# An antibody Fv against a Lentzea helix-turn-helix protein

We begin with an antibody Fv modelled against the helices and neighbouring loops of a sigma factor-like helix-turn-helix DNA-binding protein from Lentzea.

The target, possibly one domain of the protein: MTTRGTRTPGAGLVADALSALEPEHRVVVVRAFYGGESVTELSAALGLSRAVVKFRLHLGLHAFRKALQENGVMES

The starting design: VH: EVKLVESGGGLVQPGGSRKLSCAASGFTFSKYFMAWVRQAPGKGPEWVAFITPKGKNTYYADTVTGRFTISRENAKNTLYLEMSSLRSEDTAMYYCARRNFIGLFFLPFDYWGQGTSVTVSS VL: DVVMTQTPLSLPVSLGDQASISCRSSQSLKIFGGGSALHWYLQKPGQSPKLLIYKGSNRFSGVPDRFSGSGSGTDFTLKISRVEAEDLGVYFCSQNLLGNTTFGGGTKLEIK

The predicted pose of the binder on its target:
């Protein structure tokens, strides 16, 4: 579910791009980049192997960069 | 030298309208996010609106949504703020500011103009 | 929205003193790479704000090394090792973690 039909003032640009990610990818991207948690910390907190965390970060970052390009935040 | 110069402020009645301009020079304007930030007397700054480098998307603070429109003309190195339905709480110094997005993070506003004053008074 | 709280409201000093200004955020500003999405500005009388410190502890171009930023998470400090007359004015902290920006209410550095 998303609220994309109504822009969220002040918080919308990165938040909109993050909302486009699959939930399991979004959680690792948010906590790693905007929460400063390491792969080891995420592995322990989420009950996932470090390999799974890294893989979700890889996929999540790919989707995130694409969403940022579509929103005009990043250039191709 | 980076330079941002705002204009178009002044006294306006409640419910009125005003259009602010910001002339930019000394940098590649089309590569930067641009923003309007306002500051009421004796208060901290408050972000108002920002616009992506090519103008594709705009974002607004809750306090101005539906009343203000940010736009840019990259060919003229100029940023605009159209304000309508003005209220006394919109009284402030209005600054033009730039920022960039690098490494998945917004950098802070590194250069601000001198500001243009808008006073909304009955 | 992330609320930024500054203390003190006013900080009277003598020239040459060390000064410390506090900023607290309502949520963590910690980011990848060990920094924070926390920035400091100085607004001198009659001027617009000027960037001093970005990402918690990095001095912006041309900022003297007597300015230093520290802290992480939700608690941050700006220190001026030896206050000079040109340092007087109002200091603001701000955050921009997810792209929206909020500012503190300011701390006025002034002569006793």
């Amino acid at each position: 579910m998303t609220t994309r039909g109504t822009r969220t003032p002040g918080a919308g640009l990165v938040a909109d791009a993050l909302s486009a990610l699959e939930p399991e990818h979004r959680v690792v991207v948010v906590r790693a980049f905007y929460g400063g948690e390491s792969v080891t910390e995420l592995s322990a907190a989420l009950g996932l192997s470090r390999a799974v965390v890294k893989f979700r970060l890889h996929l999540g970052l790919h989707a995130f960069r694409k969403a940022l390009q579509e929103n005009g935040v990043m250039e191709s | 030298e980076v330079k941002l110069v705002e204009s178009g402020g002044g006294l306006v009645q409640p419910g009125g309208s005003r259009k602010l301009s910001c002339a930019a020079s000394g940098f590649t304007f089309s590569k930067y996010f641009m923003a309007w930030v306002r500051q009421a007397p004796g208060k901290g700054p408050e972000w108002v609106a920002f616009i992506t480098p090519k103008g594709k998307n705009t974002y607004y603070a809750d306090t101005v949504t539906g009343r203000f429109t940010i736009s840019r003309e990259n060919a003229k190195n100029t940023l605009y703020l159209e304000m309508s339905s003005l209220r006394s709480e919109d009284t402030a110094m209005y600054y033009c500011a730039r920022r960039n997005f690098i490494g998945l993070f917004f950098l802070p506003f590194d250069y601000w103009g001198q500001g243009t004053s808008v006073t909304v008074s009955s | 929205d992330v609320v930024m709280t500054q203390t003190p409201l006013s900080l009277p000093v003598s020239l040459g003193d060390q000064a410390s200004i506090s900023c607290r955020s309502s949520q963590s500003l910690k980011i990848f790479g060990g920094g924070s999405a926390l920035h400091w500005y100085l607004q001198k009388p009659g001027q617009s704000p000027k960037l001093l410190i970005y990402k918690g502890s990095n001095r912006f171009s041309g900022v003297p090394d007597r300015f230093s930023g520290s802290g992480s998470g939700t608690d941050f400090t700006l220190k001026i090792s030896r206050v000079e007359a040109e340092d007087l004015g109002v200091y603001f902290c701000s955050q921009n973690l997810l792209g929206n920006t909020t500012f503190g209410g300011g701390t006025k550095l002034e002569i006793k």

Everything here is computed: the structures are predictions, and each ranking comes from the predicted interface rather than from an experiment. Binder residues carry HC or LC for heavy or light chain, and unprefixed residues are the target's. Numbering runs sequentially along each chain, not by an antibody scheme.

How does the Fv sit? From CDR-H3, HC F101, HC L104, HC F105 and HC F106 cover a hydrophobic surface that includes V14, F33, Y34, F64 and L68. CDR-H2 lies against L13 and makes polar contacts between E70 and E75. The light chain meets the stretch from F33 to G36 and the loop around G10.

## The light-chain edge and the helical face

Trial 1 pairs LC I31->L with LC N100->K. The isoleucine only grazes F33 and G36, while the asparagine hydrogen-bonds to the G10 backbone and rests on A11. The variant ranks far lower than the start. Leucine changes little locally, but lysine gives up both asparagine contacts. That loss may outweigh a new backbone bond between HC G55 and G5, though either mutation could be responsible.

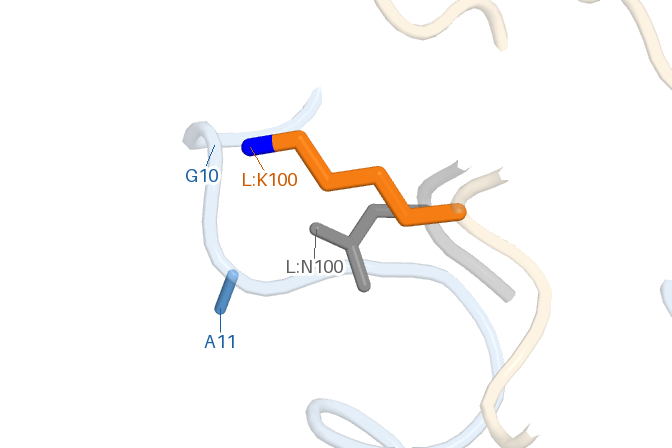
LC N100->K beside G10 and A11, with the old side chain gray, the new one orange and the target's residues blue. These views use one predicted model apiece and draw its polar contacts as dashes; the description keeps to bonds found in a majority of the models.

Trial 2 makes HC L104->I and LC L98->I. The first leucine touches F33 and F64 and bonds through its backbone to Y34; the second lies against Y34. Again the ranking is far lower. The isoleucines add L61 and V14 respectively, but HC K54 loses its salt bridge to E75 and HC N57 its bond to N71. Branching close to the backbone may alter how the loops settle.

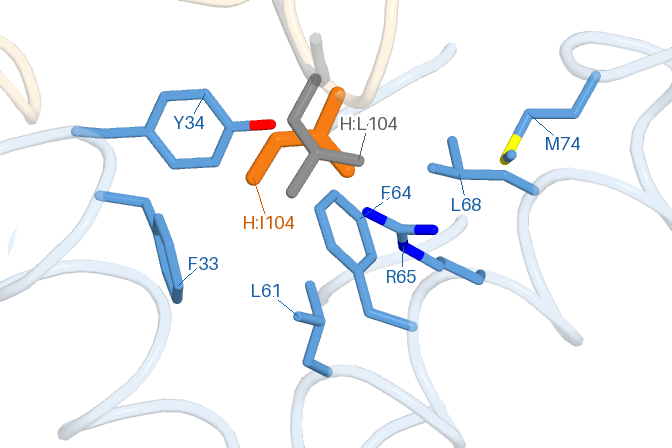
HC L104->I among F33, Y34, L61 and F64.

Trial 3 combines HC F50->L, which contacts L13, with LC F32->M, which leans on F33 and pairs with its backbone. This ranks higher and becomes the running best. Both new residues keep those contacts, and HC Y59 loses a hydrogen bond to D16, so the contacts don't explain the gain.

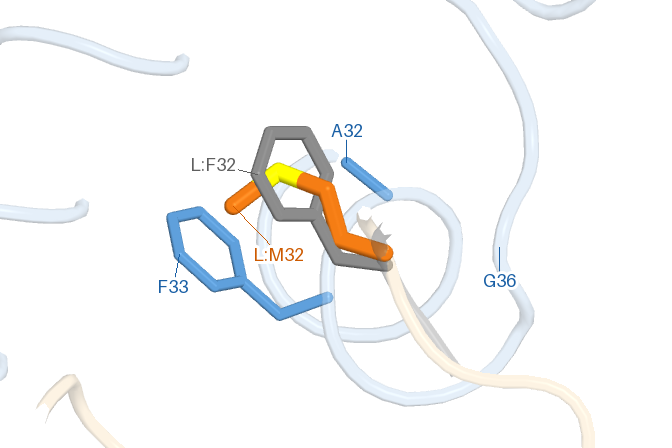
LC F32->M beside A32, F33 and G36.

Trial 4 brings HC Y59->D and HC L104->F. The tyrosine sits on L13, and the leucine now touches F33, F64 and R65. The pair ranks higher, and we carry both forward. In a shifted pose, aspartate forms a salt bridge with R7 and bonds to the G12 backbone. Phenylalanine keeps leucine's contacts and extends to L61, L68 and M74. Fuller hydrophobic packing and charge pairing plausibly help, but we cannot separate them.

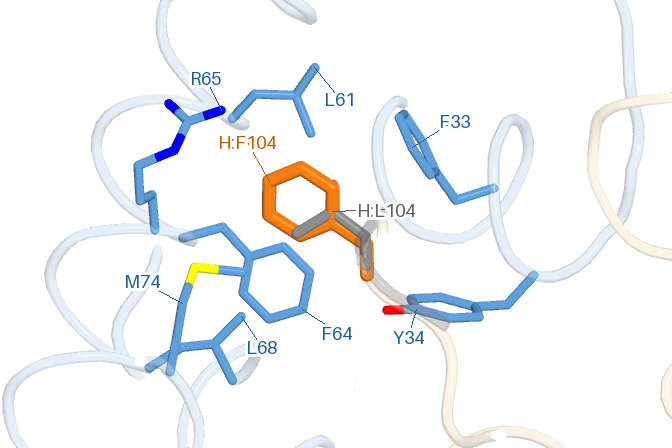
HC L104->F among F33, Y34, L61, F64, R65, L68 and M74.

## CDR-H3 and its surroundings

Trial 5 tries HC F104->I on that helical surface and HC F106->Y against V14. It ranks far below the running best, and the Fv has no reliable placement. Isoleucine may underfill the site, and tyrosine's hydroxyl may be awkward to bury.

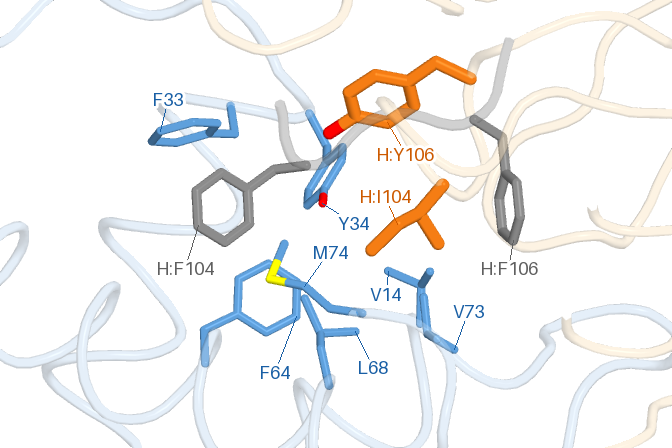
HC F104->I and HC F106->Y, laid onto the earlier design's pose, near V14, F33, F64 and L68.

Trial 6 introduces HC K31->P, HC F101->L, LC L97->Y and LC N100->D. The lysine has no steady partner, the phenylalanine spans V14, L68, V73 and M74, the leucine meets Y34, and the asparagine bonds to G10. The result ranks far lower, with its pose unresolved. Losing so well connected a ring is a reasonable suspect, though proline could also distort CDR-H1.

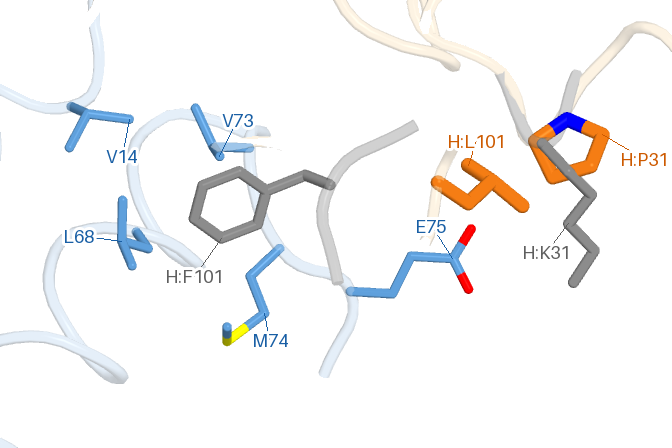
HC F101->L and HC K31->P, laid onto the earlier design's pose, near V14, L68, V73, M74 and E75.

Trial 7 makes two polar positions hydrophobic: HC D59->W, which engages R7 and G12, and LC N100->L, which bonds to G10. This one ranks lower. The pose moves, tryptophan settles on L13, and leucine covers A11 through L13. The added packing apparently fails to repay the lost polar contacts.

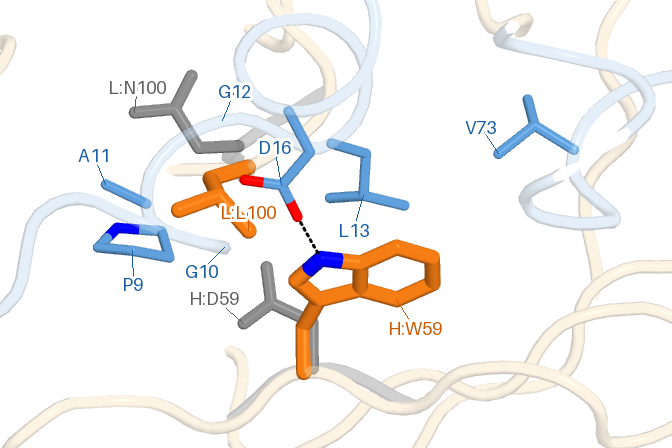
HC D59->W and LC N100->L beside G10, A11, G12 and L13.

Trial 8 combines HC K56->R, HC G103->T, HC F104->Q and LC K30->R. Beforehand, these residues respectively contact E70 through G72, brush F33, cover the surface around F64, and rest on G35 and G36. The design ranks far lower and yields no trustworthy pose. A polar glutamine on hydrophobic ground is a likely cost, and replacing glycine may strain the loop.

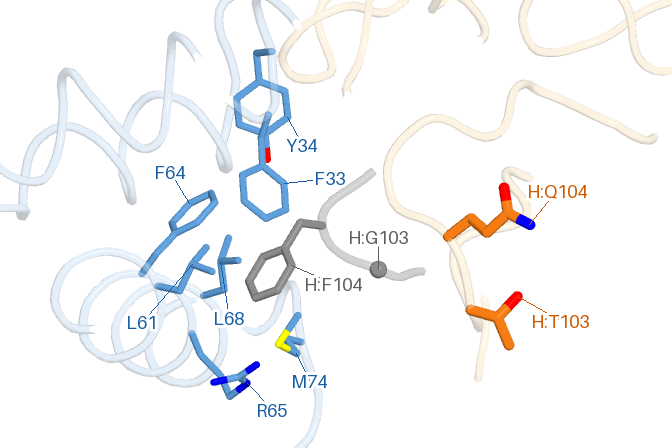
HC F104->Q and HC G103->T, laid onto the earlier design's pose, near F33, Y34, L61 and F64.

Trial 9 makes HC F104->L and HC F106->Q, replacing the rings that face F64 and V14 respectively. It too ranks far lower, and its contacts cannot be read reliably. Since earlier designs dock with HC L104, suspicion leans toward the glutamine, although the background has changed.

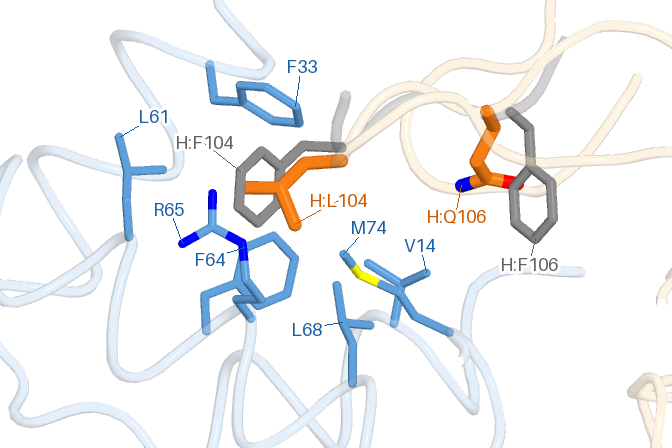
HC F104->L and HC F106->Q with V14, F33, F64 and L68.

In trial 10, HC F106->N changes the V14 contact and LC L98->W changes a contact with Y34. We get a far lower ranking and no dependable pose. Asparagine probably suits valine poorly, while tryptophan may crowd Y34.

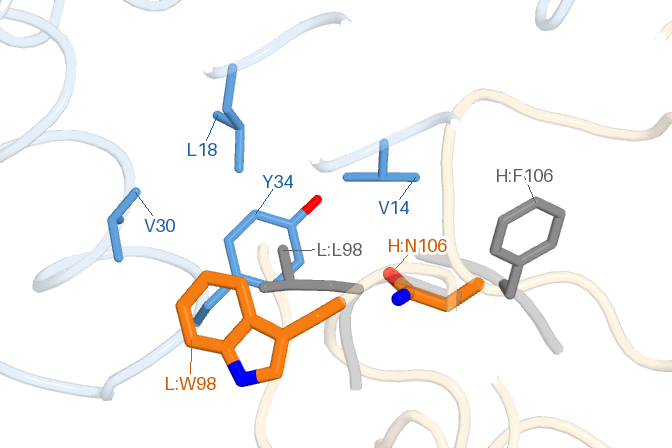
LC L98->W and HC F106->N with V14, L18, V30 and Y34.

## The target's loops around G10 and V73

Trial 11 removes one proline and adds another, with HC P53->S and LC N100->P. The old proline skims G72, and the asparagine holds the G10 backbone. The variant ranks far lower. The pose shifts, serine still skims G72, and the new proline only brushes T8. The lost hydrogen bond or a stiffened CDR-L3 could account for this.

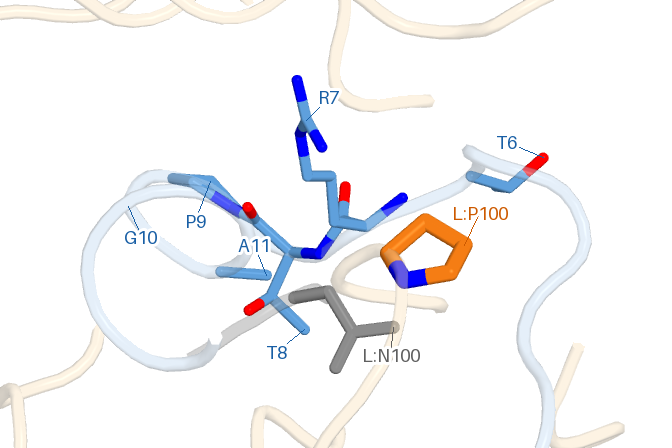
LC N100->P beside the target's stretch from T6 to A11.

Trial 12 joins HC F33->Y, which lies on V73, with LC I31->L, at the fringe of the target's F33 and G36. This ranks far lower as well. Yet tyrosine keeps its packing and adds a bond to the V73 backbone, so the contacts offer no explanation. LC I31->L also appears in trial 1 and may disturb its own loop, but it is never tested alone.

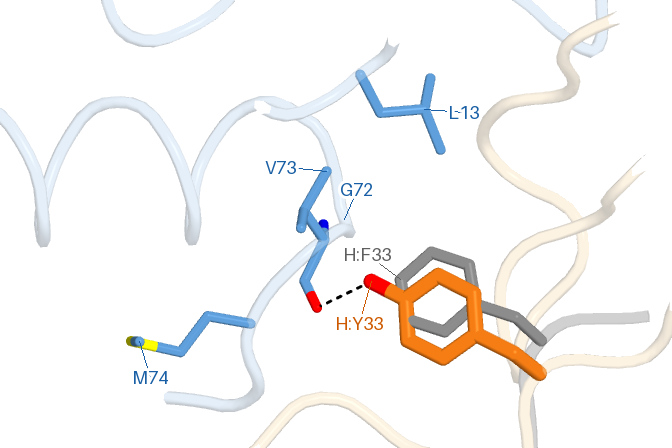
HC F33->Y beside L13, G72, V73 and M74.

Trial 13 makes HC F33->H, HC R99->Q, HC L107->T and LC M32->L. The phenylalanine rests on V73, the arginine and leucine have no steady target contact, and the methionine engages the target's F33. The combination ranks higher, and all four mutations enter the running best. Histidine keeps the V73 packing and bonds to its backbone, LC L32 adds A32, and CDR-H2 gains packing on E70 and V73. These may contribute, but tyrosine makes a similar bond in trial 12, and the CDR-H3 mutations could act indirectly.

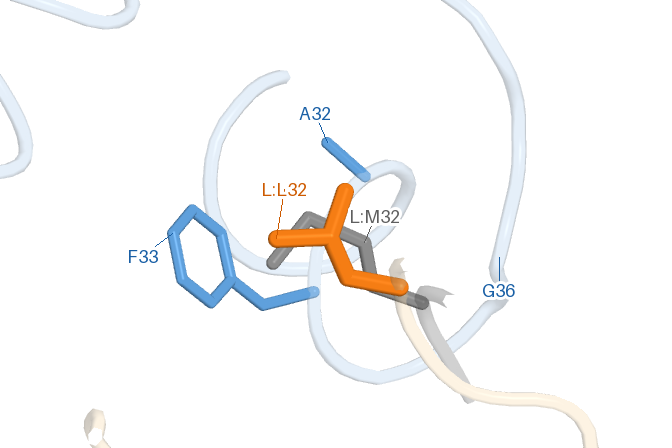
LC M32->L beside A32, F33 and G36.

## CDR-L1 and the heavy-chain loops

Trial 14 tries HC D59->P and LC L32->G. The aspartate pairs with R7; the leucine touches A32 and F33 and bonds to the F33 backbone. The ranking is about level, so the running best stays. Proline trades the salt bridge for packing on P9 and L13, and glycine makes backbone bonds with A32 and F33. Gains and losses may simply cancel.

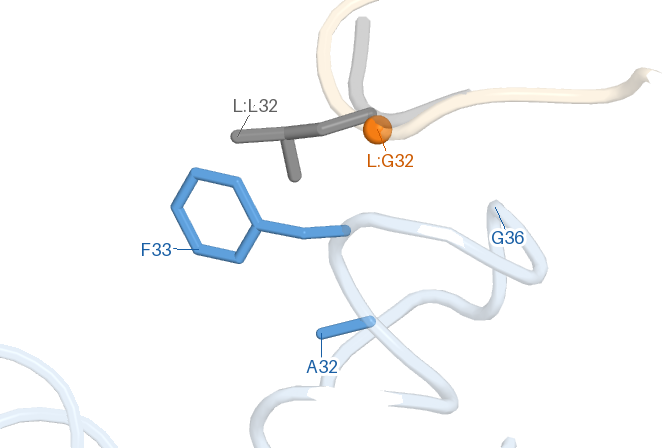
LC L32->G beside A32, F33 and G36.

Trial 15 couples HC T52->H, which touches G72 and V73, with HC F104->V on the surface around F64. It ranks far lower, leaving the docking uncertain. Valine is probably too short to replace the ring, and histidine may be too bulky beside G72.

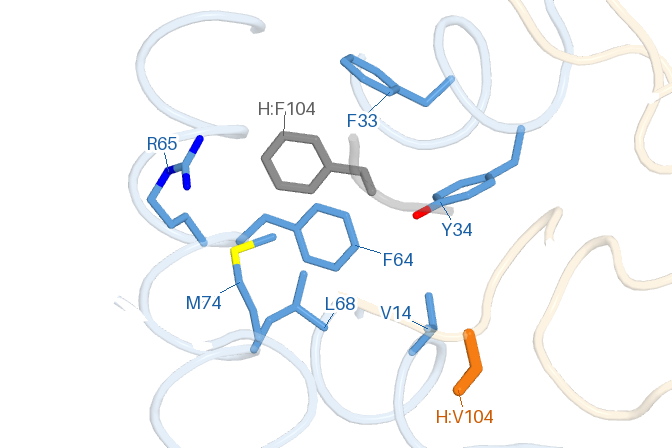
HC F104->V, laid onto the earlier design's pose, near F33, F64, L68 and M74.

Trial 16 brings HC K31->L, HC F101->D, HC F105->L and LC L32->R. The lysine now pairs with E75, HC F101 lies between V14 and M74, HC F105 covers F33 and Y34, and the leucine meets A32 and F33. The ranking is far lower, and no credible pose emerges. Placing charges against hydrophobic surface, especially the aspartate, is a plausible cause.

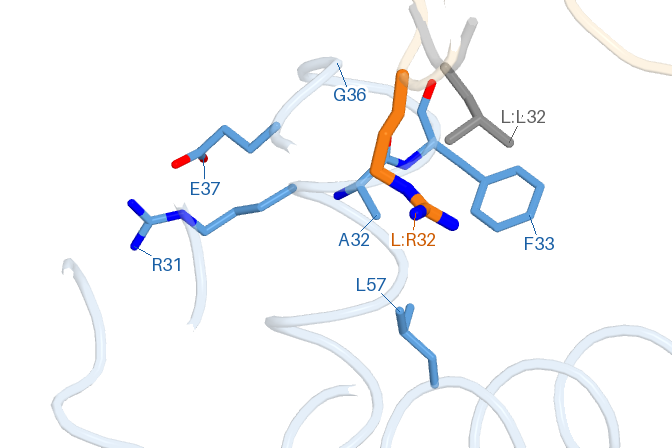
LC L32->R, laid onto the earlier design's pose, near R31, A32, F33 and E37.

Trial 17 makes HC L50->Q, which only grazes L13, and LC L32->I, against A32 and F33. It roughly ties with the running best, and neither mutation is kept. Glutamine remains peripheral, while isoleucine loses A32 but preserves the packing and backbone bond at F33. The A32 contact therefore looks dispensable.

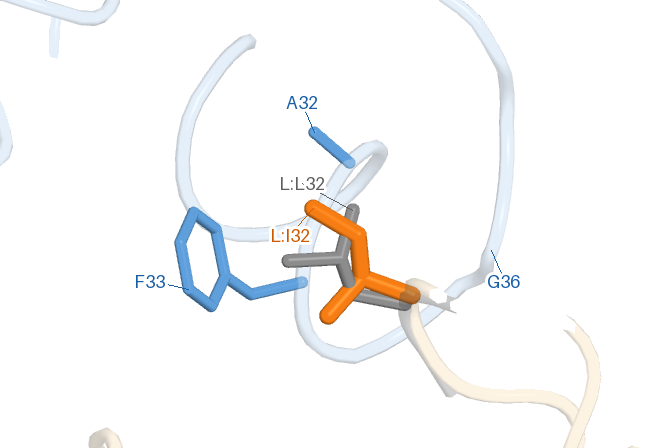
LC L32->I beside A32, F33 and G36.

## The whole interface

The best design overall comes from trial 13 and ranks far higher than the start. It carries HC F33->H, HC F50->L, HC Y59->D, HC R99->Q, HC L104->F, HC L107->T and LC F32->L.

Its sequence: VH: EVKLVESGGGLVQPGGSRKLSCAASGFTFSKYHMAWVRQAPGKGPEWVALITPKGKNTDYADTVTGRFTISRENAKNTLYLEMSSLRSEDTAMYYCARQNFIGFFFTPFDYWGQGTSVTVSS VL: DVVMTQTPLSLPVSLGDQASISCRSSQSLKILGGGSALHWYLQKPGQSPKLLIYKGSNRFSGVPDRFSGSGSGTDFTLKISRVEAEDLGVYFCSQNLLGNTTFGGGTKLEIK

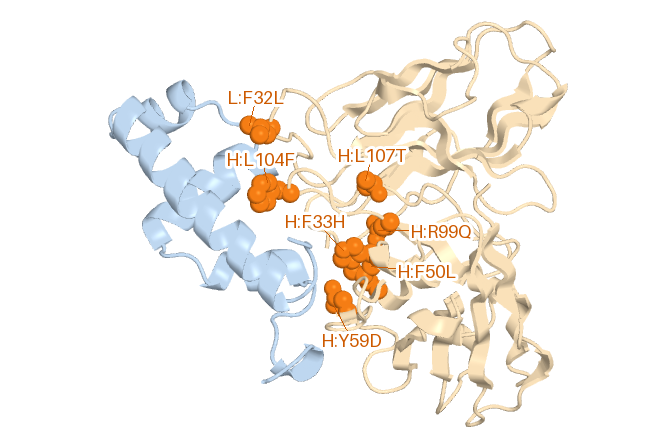
The final complex, with the target pale blue, the binder pale orange and side chains that differ from the start as orange spheres.

So what does this target want? At the centre, the predictions favor phenylalanines: HC F104 spanning F33 and the helix from L61 to L68, HC F101 reaching V14, L68, V73 and M74, HC F105 on F33 and Y34, and HC F106 on V14. LC L97 and LC L98 complete the hydrophobic cover of Y34.

Around that centre, they favor polar partners: HC K31 and HC K54 for E75, and HC H33, HC K56 and HC N57 for the backbone between E70 and V73. HC D59 complements R7, though a proline variant holds level. LC position 32 accepts several uncharged residues, all of which keep the backbone bond to F33.

Because mutations always come in groups here, the cautions are inferences. The predictions disfavor smaller or more polar replacements for the CDR-H3 rings, and isoleucine or valine at HC position 104. They also favor leaving LC I31 and LC N100 alone, even though neither has a steady contact in the final model: every variant that changes either one ranks lower.